# Mutating a minibinder against a Massilia DUF3617 protein

The starting design is a helical minibinder of 90 residues that lies across strands and loops of its target, a DUF3617 domain-containing protein from Massilia.

Target sequence: MRHNVRLLTSAAILSAVFTLTQSNAAGPQEWDGDFHPAKVSYLAYSGTLSEKQPPKIGKQKVSLMIEGQLARDLFASIGPDEKDACGEGTGLRIRRRGDVSCTFDKESKASPYTCYIGVDLKTGRSTAGSIC

Starting design: VDAFFYARFLKRLIESGNSKRLEKFLASLNKQFRKLSKKSQERFVKQLMSKFTEKERHKILKALKKALKKDKSFKRLYRLAEKYIEEHSQ

Predicted starting complex, target first:
């Protein structure tokens, strides 16, 4: 039993190195059926996205600005890229599906993916979170 | 036309120092800006410029002046930005 531990120790070291190496690589995400934290900023407002006003009771909307992994996953899911989008030719890529809209900026090191969705708190229905 | 959308991207472009991207983005912004009524144009510029520091505002104005030299359609956007900076100087 203890003499076989020395052979197992050598194999375990090699396995640990391979495991650590693969753990550092971008691997496929496994679905675990659970909630995950996300980077989200919000804006409560009244009026329209073009003419935002301070929030008023009974007339509030919220825009959610999503960044990080969730924004990347949303962007990947809602293709294709919109043709003739605002900012076209500047390297900005835009995707839209219903009230969900996302942007990709390859040159943004901190946050290349951003997504938006809004909620109309009077009705509980989705609304646009961002417009050009 | 939402000033927040444009302000967010302009801040990144100013920070990066990528003048070619900034010039192209201002052209795209000006195209959408020119579709607005004159009253909405004034509100948009006030909302947009309010998102920037004085130093950032001067960088934007310099880039708009350069764009205006190449394309006269920038005249109103430049004038409104210049007016805002003059009114909020100091």
């Amino acid at each position: 039993m203890r003499h076989n531990v020395r052979l197992l120790t050598s194999a375990a070291i090699l396995s640990a190195v391979f495991t650590l190496t693969q753990s550092n690589a971008a691997g496929p995400q496994e679905w675990d059926g659970d909630f995950h934290p996300a980077k989200v900023s919000y804006l409560a407002y009244s009026g329209t996205l073009s003419e935002k006003q301070p929030p008023k009771i009974g007339k509030q909307k919220v825009s959610l600005m999503i960044e990080g992994q969730l924004a990347r996953d949303l962007f990947a899911s809602i293709g294709p890229d919109e043709k003739d989008a605002c900012g076209e030719g500047t390297g900005l890529r835009i995707r839209r599906r219903g009230d969900v809209s996302c942007t990709f900026d390859k040159e943004s090191k901190a946050s290349p993916y951003t997504c938006y969705i809004g909620v109309d708190l009077k009705t509980g229905r989705s609304t646009a979170g961002s417009i050009c | 036309v939402d000033a927040f959308f444009y302000a967010r991207f302009l801040k990144r472009l100013i920070e990066s120092g990528n003048s070619k991207r900034l010039e192209k983005f201002l052209a795209s912004l000006n195209k959408q800006f020119r579709k607005l009524s004159k009253k909405s144009q004034e509100r948009f510029v006030k909302q947009l410029m309010s998102k920037f520091t004085e130093k950032e505002r001067h960088k934007i104005l310099k880039a708009l002046k350069k764009a205006l030299k190449k394309d006269k359609s920038f005249k109103r956007l430049y004038r409104l930005a210049e007016k805002y900076i003059e009114e909020h100087s100091q």

The binder's first two residues meet the target's C-terminus and its loop around Ser50. Helix 1 crosses the target strands bearing Met65 and Tyr116, helix 2 follows the target loop around Thr90, and helix 3 supplies Arg43, which pairs with target Glu51.

All structures and binding outcomes here are computational estimates, and none has been measured. Each design is made from, and compared with, the best one so far, called the template.

## Phe25→Met

Phe25, in the binder's helix 2, rests against target Thr90. Replacing it with methionine gives a predicted gain, and this design becomes the template. Met25 keeps the contact and also reaches target Leu92, suggesting that a flexible nonpolar chain fits this loop better than a rigid ring.

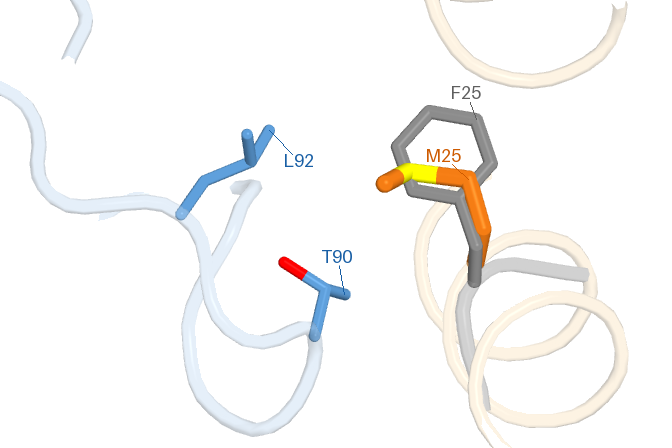
Phe25→Met beside target Thr90 and Leu92, with the old side chain gray, the new one orange and target residues blue. The close-ups each come from a single predicted structure, whose polar contacts are dashed; the text follows the consensus of the predictions, so the two can differ.

## Phe4→His

In helix 1, binder Phe4 lies against target Met65 and Tyr116. With histidine, predicted affinity is essentially unchanged, and the template stays. His4 touches Tyr116 and hydrogen-bonds to it but leaves Met65, so the polar bond may offset the lost packing.

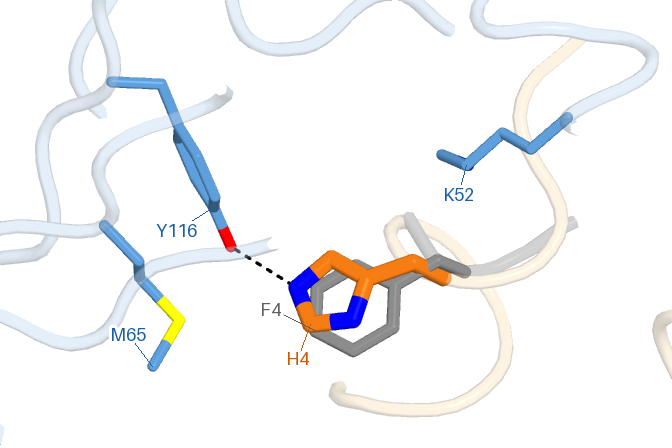
Phe4→His with target Lys52, Met65 and Tyr116.

## Phe9→Tyr

Binder Phe9 contacts target Leu92 and Thr103. The predicted effect of tyrosine is neutral, and it is not adopted. The ring keeps both partners, adds a hydrogen bond to Thr103 and reaches target Asp105. The new bond may only repay the cost of removing water from the hydroxyl.

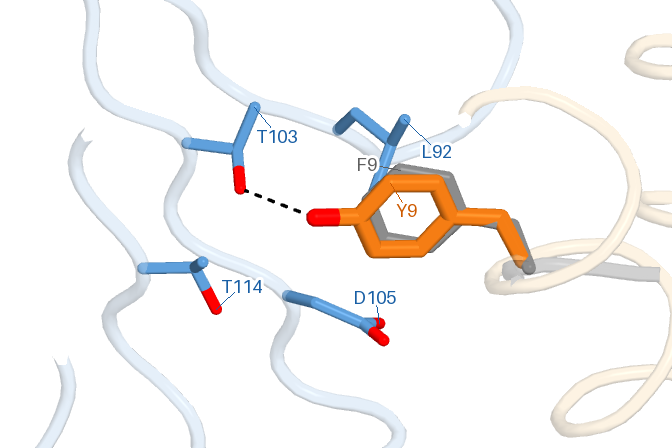
Phe9→Tyr with target Leu92, Thr103, Asp105 and Thr114.

## Arg21→Val

From helix 2, binder Arg21 forms salt bridges with target Asp105 and Glu107 and a hydrogen bond to the backbone of target Thr90. The valine design is predicted to bind more weakly and is set aside. Val21 merely rests against Thr90, and the likely cost is leaving the acidic patch without this positive partner.

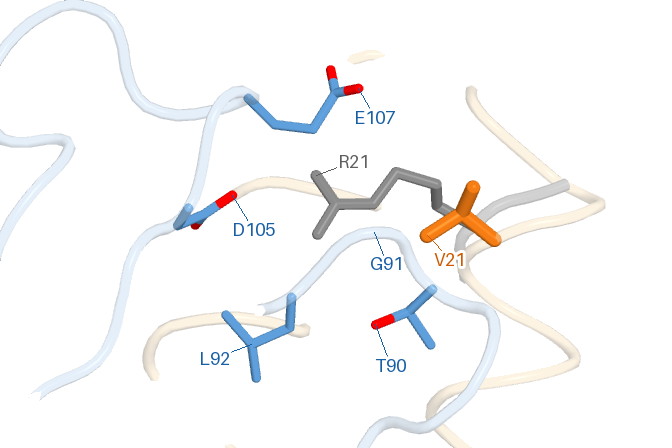
Arg21→Val with target Thr90, Gly91, Leu92, Asp105 and Glu107.

## Arg8→His

Binder Arg8 lies along target Met65 and Thr114, hydrogen-bonds to the latter and pairs with target Glu67. Histidine leaves predicted binding about level, so the template keeps arginine. His8 retains only the Met65 contact. New hydrogen bonds from binder Asp2 to target Ser130 and Ile131 may compensate, or the salt bridge may contribute little.

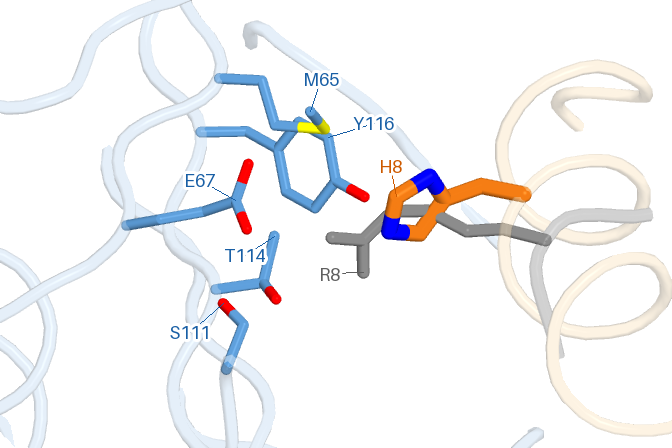
Arg8→His with target Met65, Glu67 and Thr114.

## Val1→Ala

Binder Val1 touches target Cys132 and makes a backbone hydrogen bond to target Ser50. Shortening it to alanine causes a large predicted loss, and valine is retained. Ala1 only grazes these neighbors, and the hydrogen bond disappears. Valine's branched side chain probably helps seat the binder's N-terminus.

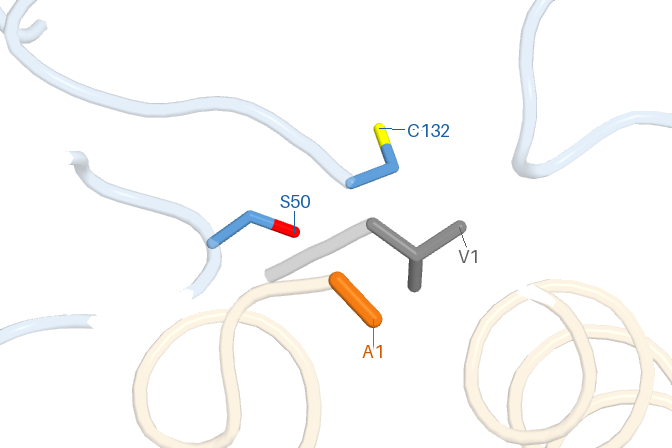
Val1→Ala with target Ser50 and Cys132.

## Tyr6→Glu, Arg8→His and Arg12→His

Three residues of binder helix 1 change together. Tyr6 brushes target Cys86 and Cys132, Arg8 engages target Met65, Glu67 and Thr114, and Arg12 pairs with target Asp105 while touching target Ser108. Predicted affinity falls sharply, and the design is dropped. It cannot be placed reliably on the target, so its contacts are unknown. Removing two positive charges and adding a negative one plausibly suits this acidic surface poorly, though no single mutation can be blamed.

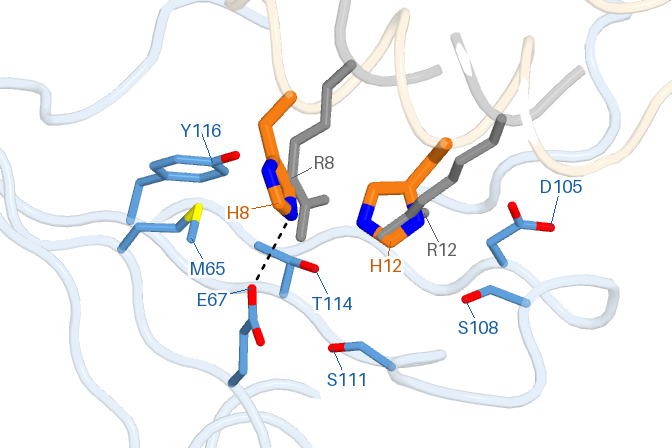
Arg8→His and Arg12→His with target Met65, Glu67, Asp105, Ser108 and Thr114.

## Val1→Thr, Asp2→Leu and Phe5→Leu

Binder Val1 meets target Ser50 and Cys132, binder Asp2 contacts target Leu49, Lys52 and Ile131, and binder Phe5 covers target Cys86 and Cys132. Together the mutations are predicted to diminish binding greatly, and none is kept. No dependable binding arrangement emerges. A disrupted grip on the target's C-terminus is a reasonable inference, but the three effects cannot be separated.

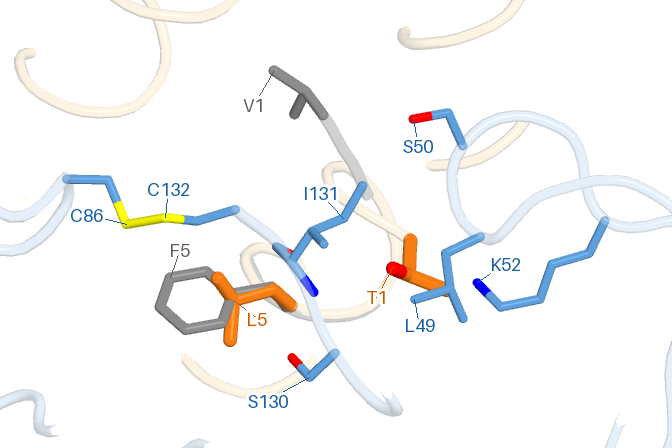
Val1→Thr and Phe5→Leu, overlaid on the template's pose, with target Ser50, Lys52, Cys86, Ile131 and Cys132.

## Gln32→Phe

Gln32, in binder helix 2, touches target Cys86. The predicted effect of phenylalanine is strongly negative, so glutamine remains. Phe32 contacts target Ile131 instead, while binder Asp2, Phe4 and Arg8 each lose some packing. The bulky ring may nudge the binder's N-terminal region out of position.

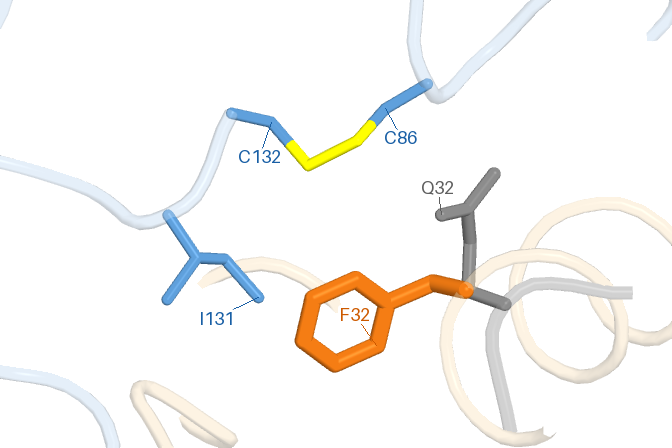
Gln32→Phe with target Cys86, Ile131 and Cys132.

## Met25→Gln

Binder Met25 sits against target Thr90 and Leu92. Glutamine brings a large predicted loss and is rejected. The modelled complex is too uncertain to show contacts. Because glutamine is similar in length but polar, the position appears to need nonpolar character, which both methionine and phenylalanine provide.

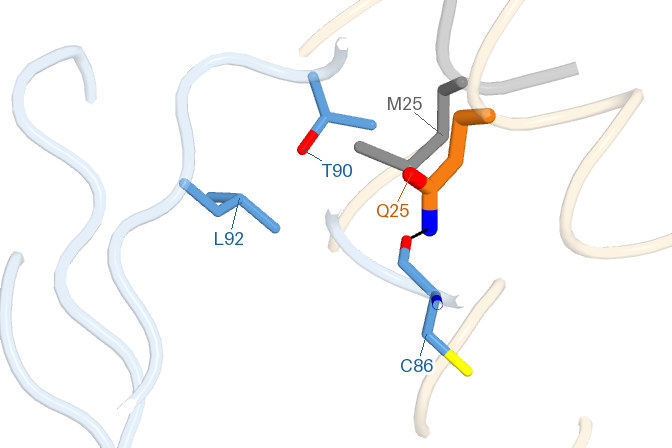
Met25→Gln with target Cys86, Thr90 and Leu92.

## Ser28→Asp

Binder Ser28, in helix 2, hydrogen-bonds to the backbone of target Cys86. With aspartate, predicted affinity falls, and the template stands. Asp28 bonds to the backbone of target Gly87 instead and touches target Thr90. A larger, charged group may be harder to accommodate so close to the loop.

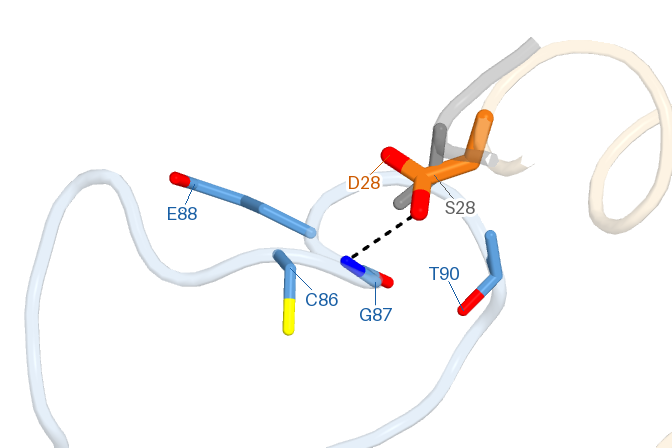
Ser28→Asp with target Cys86, Gly87, Glu88 and Thr90.

## Ser28→Tyr

The same serine, bonded to the backbone of target Cys86, now becomes tyrosine. This design is predicted to bind more weakly and is discarded. Tyr28 leans on target Cys86 and Gly87 without that bond, and binder Arg21 loses its hydrogen bond to target Thr90. Both replacements suggest that a small residue fits best here.

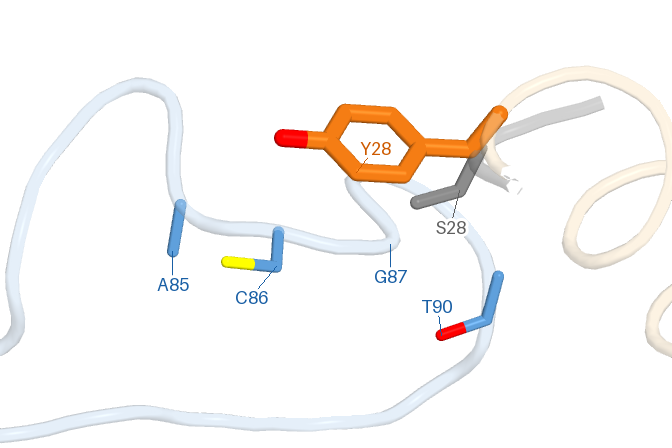
Ser28→Tyr with target Ala85, Cys86, Gly87 and Thr90.

## Lys24→Arg

Binder Lys24 lies against target Thr90. Arginine makes no appreciable difference to predicted affinity and is not carried forward. The contact moves to target Gly89 while the remaining interface holds, as might be expected when one long, positive side chain replaces another.

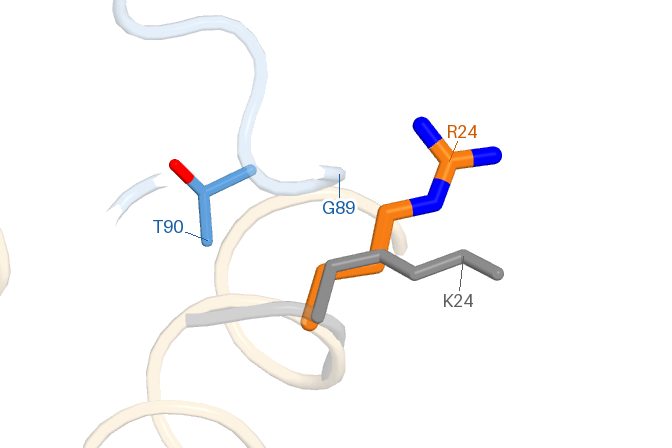
Lys24→Arg with target Gly89 and Thr90.

## Phe9→Asn

Binder Phe9, whose ring contacts target Leu92 and Thr103, now becomes asparagine. The design is predicted to bind more tightly and becomes the template. Asn9 only skims Leu92. Binder Arg21 gains contact with target Gly91, while binder Arg12 loses its salt bridge to target Asp105. These contacts do not explain the gain, although the ring appears dispensable.

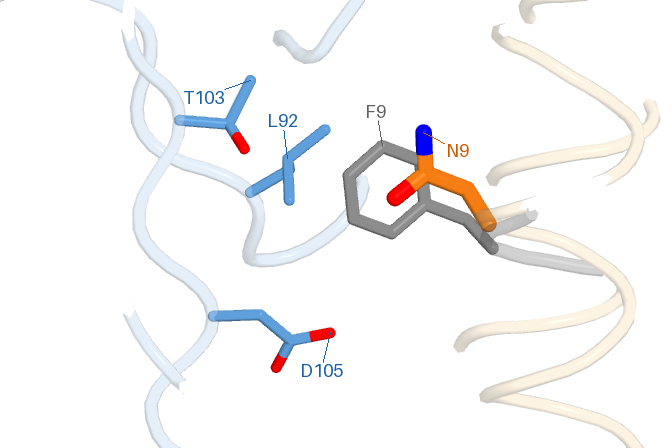
Phe9→Asn with target Leu92, Thr103 and Asp105.

## Asp2→Trp

Binder Asp2 forms a salt bridge with target Lys52, touches target Ile131 and shares a backbone hydrogen bond with target Cys132. Tryptophan is predicted to diminish binding severely, so aspartate stays. The variant has no trustworthy placement on the target. Tryptophan cannot form the salt bridge, and its bulk may crowd the target's C-terminus.

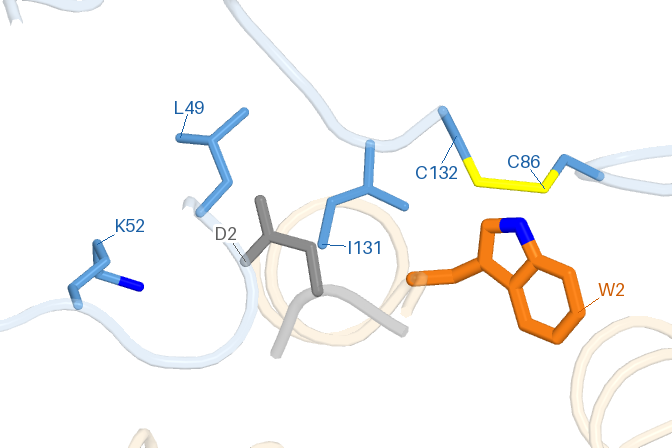
Asp2→Trp with target Leu49, Lys52, Cys86, Ile131 and Cys132.

## Phe4→His, Arg12→Pro and Ser16→Ala

Along binder helix 1, Phe4 contacts target Met65 and Tyr116, Arg12 hydrogen-bonds to target Ser108 and the backbone of target Ser111, and Ser16 lightly brushes target Glu107. Predicted affinity rises with the three mutations, and all enter the template.

His4 hydrogen-bonds to Tyr116, Pro12 nestles against Glu107 and Ser108, and Ala16 remains at the margin. Binder Phe5, Asn9 and Leu13 gain packing with target Ile131, Leu92 and Glu107, respectively, although binder Arg21 loses its salt bridge to Glu107. Helix 1 may settle closer to the target. His4 alone is neutral in an earlier template, and the gain cannot be assigned to any one mutation.

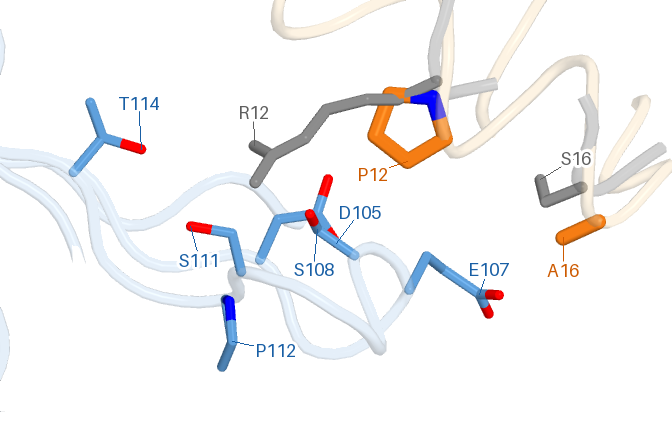
Arg12→Pro and Ser16→Ala with target Asp105, Glu107, Ser108 and Ser111.

## The resulting design

The best design carries Phe4→His, Phe9→Asn, Arg12→Pro, Ser16→Ala and Phe25→Met. It is predicted to bind much more tightly than the starting design, and its interface is modelled with confidence.

Final sequence: VDAHFYARNLKPLIEAGNSKRLEKMLASLNKQFRKLSKKSQERFVKQLMSKFTEKERHKILKALKKALKKDKSFKRLYRLAEKYIEEHSQ

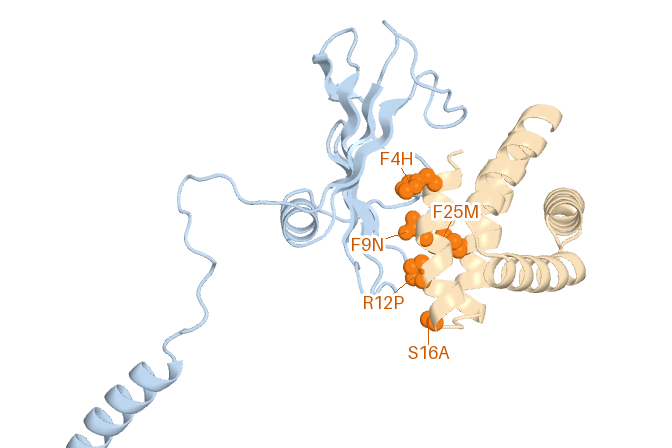
The final complex, with the target pale blue, the binder pale orange and side chains that differ from the start as orange spheres.

## What this target wants from a binder

At the binder's N-terminus, the predictions favor a branched nonpolar Val1 against target Cys132 and a compact, acidic Asp2 beside target Lys52. Binder Phe5 covers a nonpolar patch formed by target Cys86, Leu92, Ile94, Ile131 and Cys132, although it is never mutated alone.

In helix 2, they favor a long, positive Arg21 reaching target Asp105, a flexible nonpolar Met25 against target Thr90 and Leu92, and a small Ser28 that bonds to the target backbone. Helix 1 is more permissive. Position 8 accepts arginine or histidine, position 9 does better with asparagine than with either aromatic residue tried, and His4, Pro12 and Ala16 are favored as a set.

The predictions argue against shrinking binder Val1, putting large rings at positions 2, 28 or 32, and introducing valine at 21, glutamine at 25 or aspartate at 28. They also disfavor removing both arginines from helix 1 while adding an acidic residue. Additional contacts alone are no assurance of a predicted gain.